# Nanobody design against an acyl carrier protein

Target, acyl carrier protein from Alphaproteobacteria: MNMDTVSERMSRVMAAKMQVAPDRITSSARLDELGATSIDMVETIMALEDEFKVEIPDAAAEKFHTVGDVEAFLSSRERMKRESSETAPGPNLAR

Starting nanobody (residues numbered sequentially along each chain): QVQLQESGGGLVQAGDSLRLSCTTSGSTLSSYYMGWFRQAPGEEREFGASISSSGRTLYADSVKGRFTISRDNAKNTVYLQMNSLKAEDTAVYYCAAGRRRGLWRLKRVDYWGQGTQVTVSS

The predicted pose of the binder on its target:
Amino acid sequence: MNMDTVSERMSRVMAAKMQVAPDRITSSARLDELGATSIDMVETIMALEDEFKVEIPDAAAEKFHTVGDVEAFLSSRERMKRESSETAPGPNLAR
Amino acid sequence: QVQLQESGGGLVQAGDSLRLSCTTSGSTLSSYYMGWFRQAPGEEREFGASISSSGRTLYADSVKGRFTISRDNAKNTVYLQMNSLKAEDTAVYYCAAGRRRGLWRLKRVDYWGQGTQVTVSS
């Protein structure tokens, strides 16, 4: 259904919540230099949780310094979701 | 089940300070985001301040620099120190608790206190 990459989806959410042009949202861009307030940053994390249907623990969010850090976290969680749906144990649990 | 009880409200003069307290029974507060909201007559309930389980604080612009939220987990108590009070601060103040970040959104509040009236006369 949604054919956009993790990066495209993430950037769209960030641009909307931080009110910055999407071309400012590069992997090396620092989150504190994009002009977001502390509330705006937390709102961005909440919107990313909604977009990707994931939980972002406070411990992980505290380590986000660049856009690339956020992208890496989201990409890892998206890969885990695909791998879990492809290899989930099923009827083989019955013996 | 968390039951929140506010105290410390009252009538004060503009420029005064006041300290609100919020205590809980049933559960410890240590794992919750805690916050204070306020509601003036005819207005919607609005965010004032929040404090995370790890102690990180956030404030609405209207109170930043004048109000300080803090927590004492050993006493299961959250405080709101209100300095330089103005007539515009007159409201019912509500303690709030939530399991998730973003406690400035009403839908993120899992438990409300009963409210305590703060009235600031000019």
């Amino acid at each position: 259904m949604n054919m956009d990459t993790v990066s495209e989806r993430m950037s769209r959410v960030m641009a909307a919540k931080m009110q910055v042009a999407p071309d400012r949202i590069t992997s090396s861009a620092r989150l504190d230099e994009l002009g977001a307030t502390s509330i705006d940053m937390v709102e961005t994390i909440m919107a990313l949780e909604d977009e990707f249907k994931v939980e972002i623990p406070d411990a992980a969010a505290e380590k986000f310094h660049t856009v690339g850090d956020v992208e890496a976290f989201l990409s890892s969680r998206e890969r885990m979701k695909r791998e879990s749906s492809e290899t989930a144990p099923g009827p083989n649990l019955a013996r | 089940q968390v039951q929140l009880q506010e105290s410390g409200g009252g009538l004060v003069q503009a420029g005064d300070s006041l300290r609100l307290s919020c205590t809980t029974s049933g559960s410890t507060l240590s794992s919750y985001y805690m916050g204070w909201f306020r509601q003036a007559p005819g207005e919607e309930r609005e965010f004032g301040a929040s404090i995370s389980s790890s102690g990180r604080t956030l404030y609405a612009d209207s109170v930043k620099g004048r109000f300080t939220i803090s927590r004492d987990n050993a006493k299961n108590t959250v405080y709101l120190q209100m300095n330089s009070l103005k007539a515009e601060d007159t409201a019912v103040y509500y303690c709030a608790a939530g399991r998730r970040r973003g406690l400035w959104r009403l839908k993120r509040v899992d438990y409300w206190g009963q409210g305590t009236q703060v009235t600031v006369s000019s």

All structures and outcomes here come from computational predictions of the binding interface, not from measurements.

## 1. G102→Y

Swapping G102→Y in the binder's CDR3 makes predicted affinity fall sharply. The glycine only grazes target V42 and M46, and with tyrosine there the model cannot place the binder reliably. There may be no room for a ring, or the loop may need a backbone shape that glycine adopts easily. The starting design remains the running best.

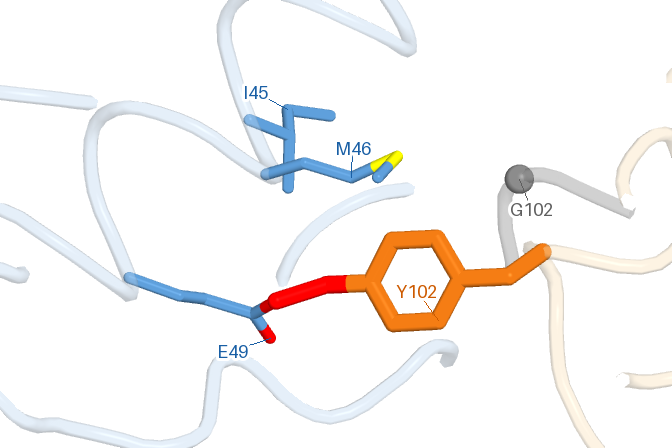
G102→Y beside target I45, M46 and E49, with the old side chain in gray, the new one in orange and target residues in blue. Each close-up shows one of several predicted models, with close polar atoms joined by dashes; some don't hold up in repeat predictions, and the text doesn't count them.

## 2. W104→H

The CDR3 swap W104→H is predicted to stabilize the complex greatly. Histidine keeps tryptophan's hydrogen bond to target E43 and its packing against V42 and E43, while giving up I39. New contacts appear in CDR2: binder S54 hydrogen-bonds to target E62, and binder L58 reaches target S38 and V42. The smaller polar ring may let the whole nanobody settle more closely. This variant becomes the running best.

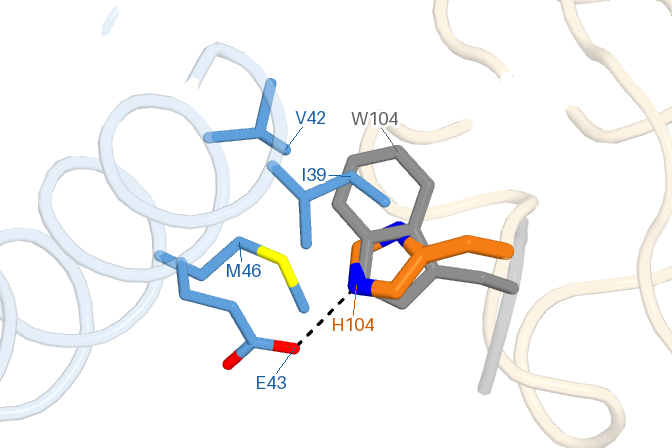
W104→H with target I39, V42, E43 and M46.

## 3. S52→E/R56→K/G102→S

With S52→E/R56→K in CDR2 and G102→S in CDR3, predicted affinity drops steeply. Binder S52 lies at the edge of target D58 and binder R56 rests against target E62, but the variant has no dependable binding mode to compare. A glutamate beside an aspartate could be repelled, and losing the glycine could disturb CDR3, though the swaps cannot be separated. None is kept.

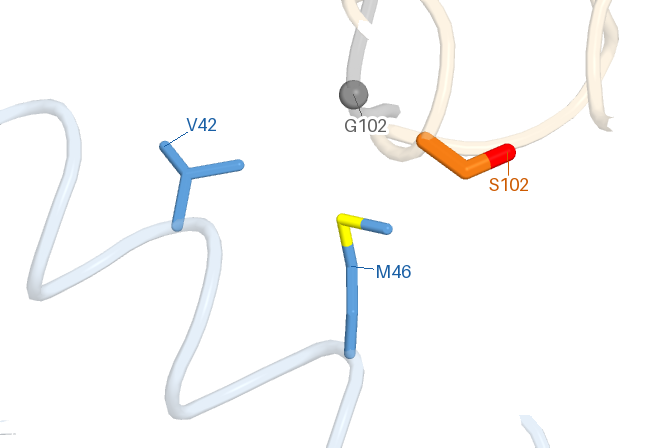
G102→S next to target V42 and M46.

## 4. R56→A/L58→N/R105→V

Predicted affinity falls with R56→A/L58→N/R105→V. In CDR2, alanine loses the arginine's contact with target E62, while asparagine adds a hydrogen bond to target S38 and keeps I39 but lets go of V42. In CDR3, valine removes a like-charge encounter with target K17, yet forfeits the salt bridge to E43 and most of the contact with M46. Taking two arginines off an acidic surface plausibly costs more than the new bond returns. The running best stands.

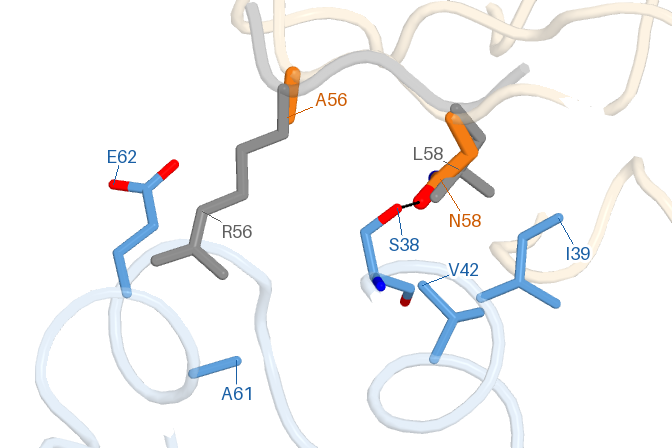
L58→N and R56→A with target S38, I39, V42, A61 and E62.

## 5. R101→K

R101→K, in CDR3, leaves predicted affinity essentially unchanged. Lysine preserves the salt bridge to target E49, the hydrogen bond to the backbone of target I56 and the packing along I45 and M46. It loses the bridge to target D58 but lies more closely against E49. Either long, positively charged side chain seems able to serve here, and the running best keeps arginine.

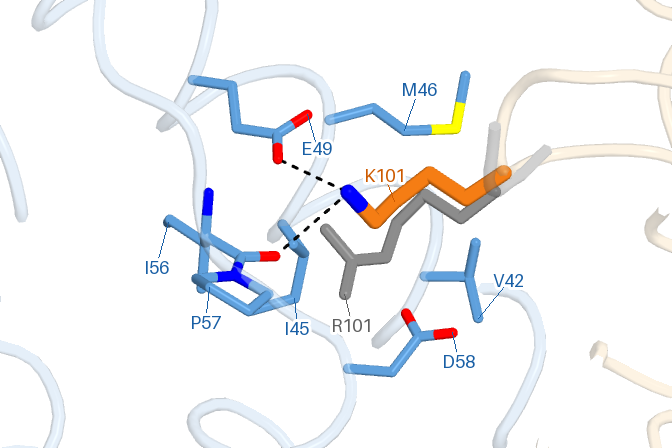
R101→K among target I45, M46, E49, I56 and D58.

## 6. G102→K

G102→K is predicted to destabilize the complex severely. The glycine's light touch on target V42 and M46 gives way to a model with no trustworthy placement of the binder. A flexible, positive side chain fares no better than tyrosine despite the target's nearby acids, which suggests a problem of space or loop shape. Glycine stays.

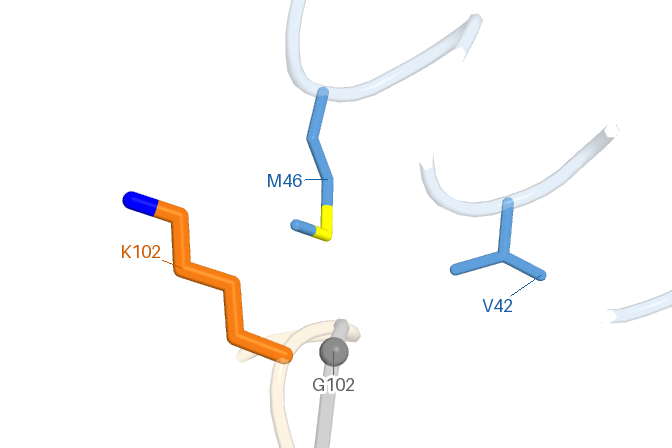
G102→K beside target V42 and M46.

## 7. S52→V/H104→M/R108→L

Combining S52→V in CDR2 with H104→M/R108→L in CDR3 brings a large fall in predicted affinity, and the binder's position becomes uncertain. Binder S52 and R108 only skim target D58 and M46, respectively, whereas binder H104 hydrogen-bonds to target E43. Methionine cannot donate that bond, making it a reasonable suspect, but it is not tested alone. The variant is set aside.

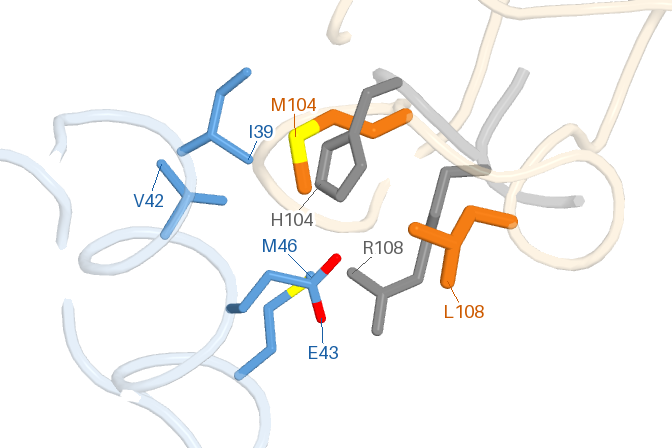
H104→M and R108→L with target I39, V42, E43 and M46.

## 8. L58→V/Y59→D/R101→K

Predicted affinity rises with L58→V/Y59→D/R101→K. In CDR2, valine holds on to target S38 and I39 but no longer reaches V42. Binder position 59, where tyrosine only brushed target I39, now makes a backbone hydrogen bond to target S38. Binder K101 again bridges to target E49 and not D58.

Because the lysine swap is neutral alone, the gain probably comes from the CDR2 pair, perhaps by letting the backbone approach the target. All three swaps enter the running best.

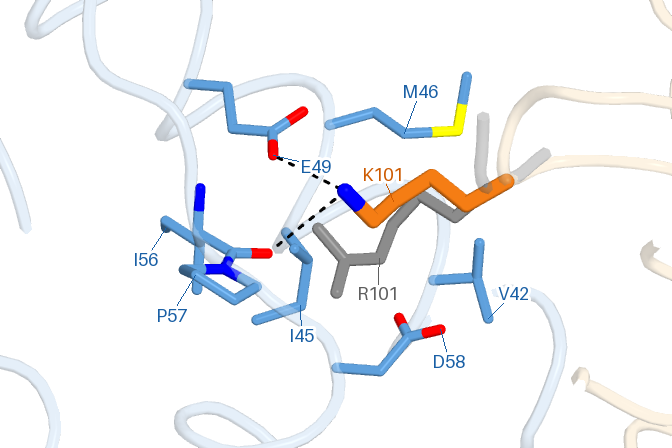
R101→K with target I45, M46, E49, I56 and D58.

## 9. T28→I/L29→F/S54→T

T28→I/L29→F/S54→T has no appreciable effect on predicted affinity. The CDR1 positions 28 and 29 make no lasting contact with the target before or after. In CDR2, threonine retains serine's hydroxyl and its hydrogen bond to target E62. With the contacts much as they were, the running best does not change.

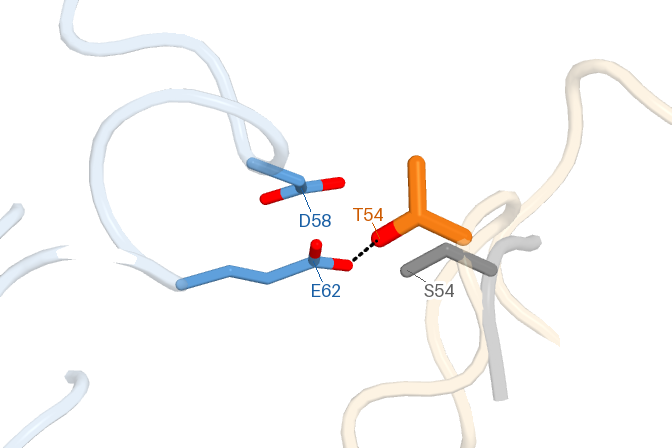
S54→T near target D58 and E62.

## 10. S52→T/R56→S/G102→S

The variant S52→T/R56→S/G102→S is predicted to destabilize the complex heavily, and no reliable docked arrangement emerges. Threonine is a modest change beside target D58, while serine at binder position 56 removes a long cation from beside target E62. The variant shares G102→S with variant 3, which again casts suspicion on losing the glycine without isolating it. These swaps are dropped.

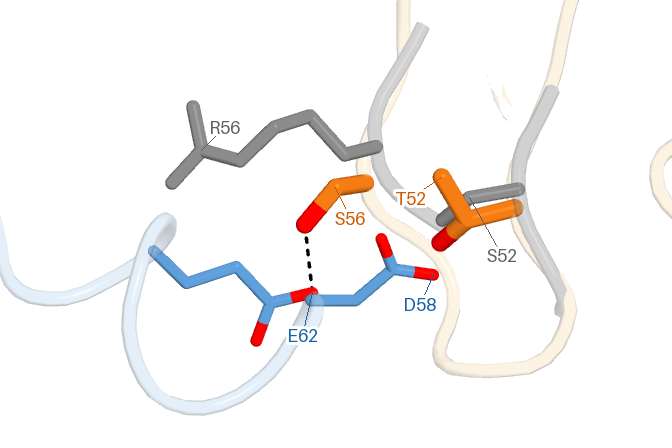
R56→S and S52→T with target D58 and E62.

## 11. D59→N/H104→Y/R105→H

Predicted affinity falls a long way with D59→N/H104→Y/R105→H. Asparagine keeps the backbone hydrogen bond to target S38. Tyrosine reproduces the contacts histidine makes in the running best, lying against target I39, V42 and E43 and hydrogen-bonding to E43. The visible loss is at binder position 105, where a salt bridge to target E43 becomes a hydrogen bond and the packing against M46 disappears. That loss may contribute, as may tyrosine's bulk. The running best holds.

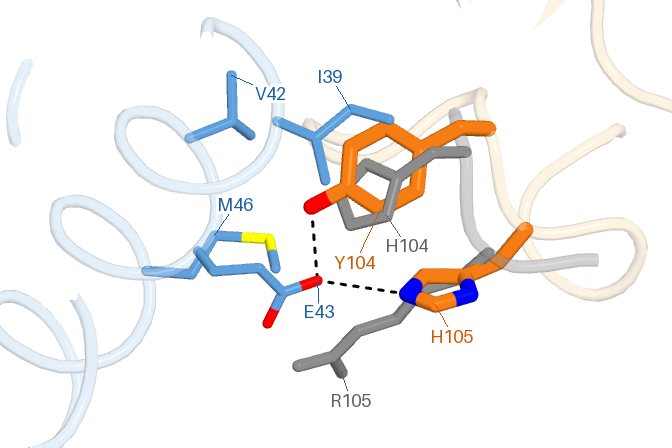
H104→Y and R105→H facing target I39, V42, E43 and M46.

## 12. D59→Y/K101→R/H104→Y

D59→Y/K101→R/H104→Y also lowers predicted affinity sharply. Tyrosine at binder position 59 loses the backbone bond to target S38, while arginine at 101 gains target V42 and the bridge to D58. Y104 again matches histidine's contacts, but other pairs separate: binder framework residue F47 from target I39, binder R56 from target E62, and binder V58 from target S38.

Reversing two swaps from variant 8 probably explains part of the fall. A larger ring at 104 may also hold the binder away, as tryptophan seems to. Nothing is carried forward.

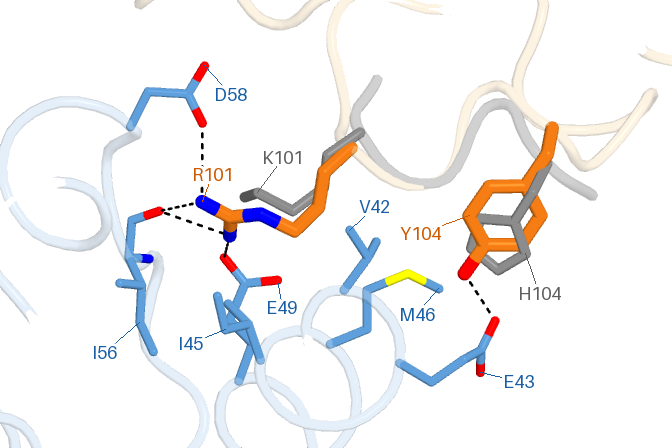
K101→R and H104→Y with target V42, E43, M46, E49 and D58.

## 13. R56→S/V58→I/K101→R

R56→S/V58→I/K101→R is predicted to destabilize the complex. Isoleucine and arginine both reach target V42, and arginine adds a salt bridge to target D58. However, serine scarcely meets target E62, and binder D59 loses its backbone bond to target S38. Those CDR2 losses appear to outweigh the added contacts, so the running best is retained.

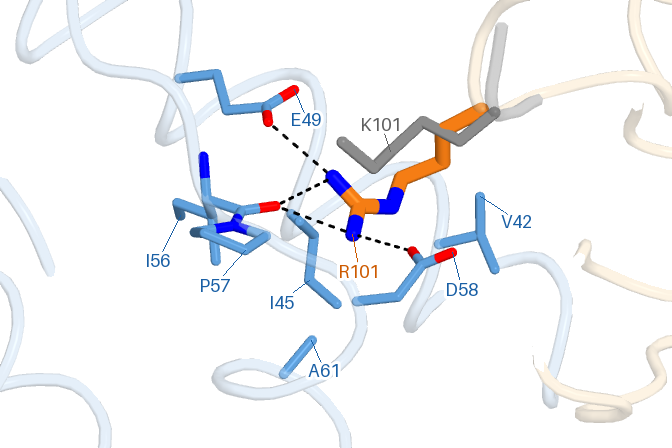
K101→R among target V42, I45, E49, I56 and D58.

## 14. H104→L

On its own, H104→L causes a steep drop in predicted affinity. Leucine still sits against target V42 and E43, but loses I39 and cannot hydrogen-bond to E43. That bond likely matters, although tryptophan and tyrosine both make it in much poorer designs. The site seems to favor a side chain that is both compact and a hydrogen-bond donor. Histidine stays.

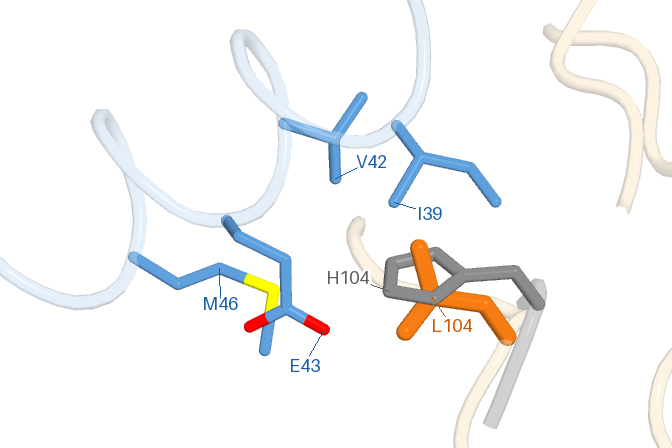
H104→L with target I39, V42, E43 and M46.

## 15. L29→F/S52→W/S54→T

With L29→F/S52→W/S54→T, predicted affinity rises. Binder F29 remains away from the target. Where serine only grazed target D58, tryptophan spreads across V42, D58 and A61, and binder T54 trades the hydrogen bond to target E62 for packing against D58 and E62. Binder R56 gains a hydrogen bond to the backbone of target A61, and binder K101 now bridges to target D58.

L29→F and S54→T belong to the neutral variant 9, so tryptophan is the likeliest source of the gain, apparently filling space that serine leaves open. The running best takes all three swaps.

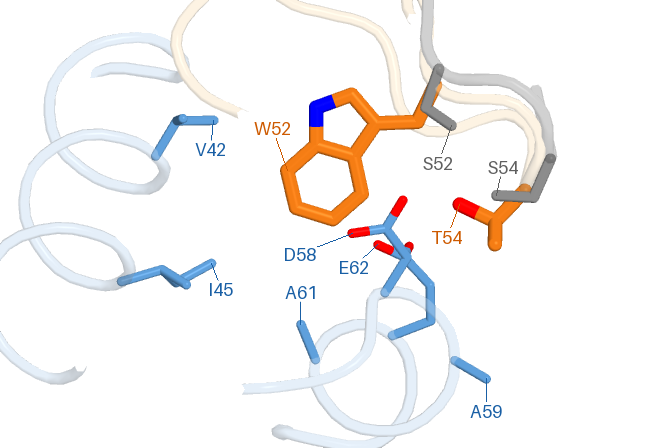
S52→W and S54→T with target V42, D58, A61 and E62.

## 16. T57→I/D59→L/R108→T

Predicted affinity holds about level with T57→I/D59→L/R108→T. Binder position 57 stays at the fringe of target S38, and position 108 gives up only a faint contact with target M46. Leucine at 59 loses aspartate's side-chain hydrogen bond to target S38 but preserves the backbone one, suggesting that the backbone bond counts for more than the charge. The running best is unchanged.

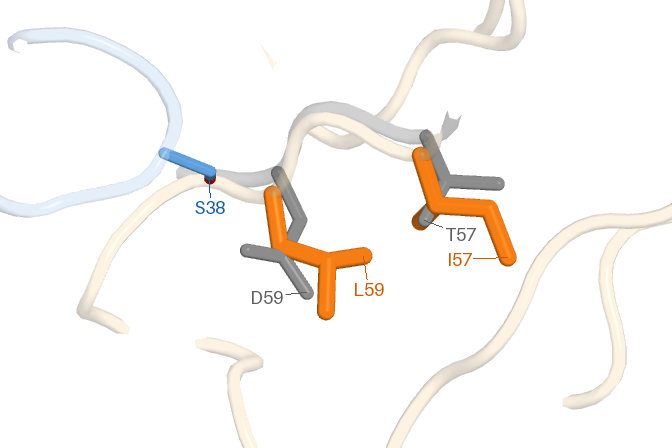
D59→L and T57→I beside target S38.

## 17. R56→P

The CDR2 swap R56→P lowers predicted affinity. Proline still touches target E62, but cannot supply arginine's salt bridge to it or the hydrogen bond to the backbone of target A61. The neighbors loosen too: binder W52 loses target V42, and binder T54 loses target D58 and E62. Arginine probably helps hold this loop against the target, and proline's rigidity may add to the cost. Arginine is kept.

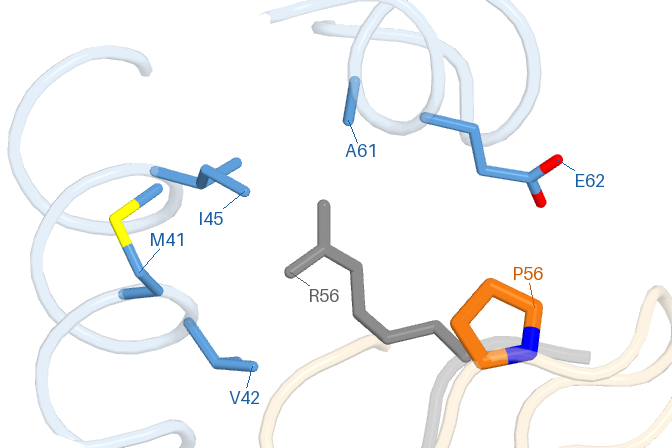
R56→P with target V42, A61 and E62.

## 18. G102→L

G102→L is predicted to destabilize the complex by a wide margin. Although target V42 and M46 are hydrophobic, leucine makes no persistent contact with either, and binder K101 loses its packing against target E49. Aromatic, charged and aliphatic replacements all fare badly as single swaps, consistent with a loop that needs glycine's small size or backbone freedom. The swap is not adopted.

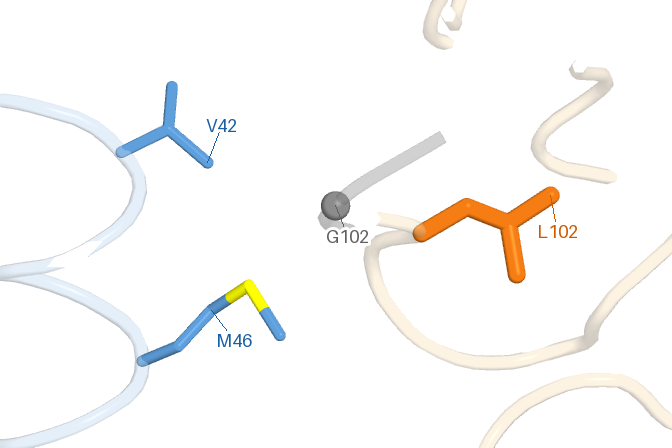
G102→L near target V42 and M46.

## The best design

Variant 15 is the best overall, with a confidently modelled interface and a predicted affinity far above that of the starting design. It carries L29→F/S52→W/S54→T/L58→V/Y59→D/R101→K/W104→H.

Final sequence: QVQLQESGGGLVQAGDSLRLSCTTSGSTFSSYYMGWFRQAPGEEREFGASIWSTGRTVDADSVKGRFTISRDNAKNTVYLQMNSLKAEDTAVYYCAAGRRKGLHRLKRVDYWGQGTQVTVSS

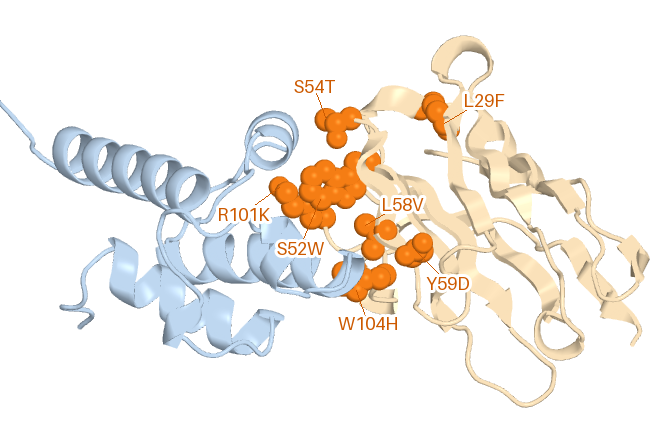
The whole final complex, with the target in pale blue, the binder in pale orange and side chains that differ from the start as orange spheres.

## What this target wants

The predictions favor a binder that covers the target's hydrophobic helical patch of I39, V42, I45 and M46 and pairs with the surrounding acids E43, E49, D58 and E62.

In the binder's CDR3, they favor lysine or arginine at 101, reaching target E49, D58 and the I56 backbone, followed by glycine at 102. Position 104 does best with histidine, a compact donor to target E43. Arginine at 105 bridges to the same glutamate and lies against M46, though it is never changed alone.

In CDR2, the favored arrangement has tryptophan at 52 over target V42, D58 and A61, a small hydroxyl residue at 54, and arginine at 56 engaging target E62 and the A61 backbone. Valine at 58 covers target S38 and I39, and position 59 supplies a backbone bond to S38 with some freedom of side chain. Binder Y33 and F47, neither of them varied, add contacts with target D58 and I39, respectively. Binder positions 28, 29, 57 and 108 appear to matter little.

The predictions argue against replacing binder G102, putting a larger ring or a purely nonpolar side chain at 104, or removing the positive charge at 56 or 105. They also disfavor gaining local contacts at the expense of CDR2's fit against the target.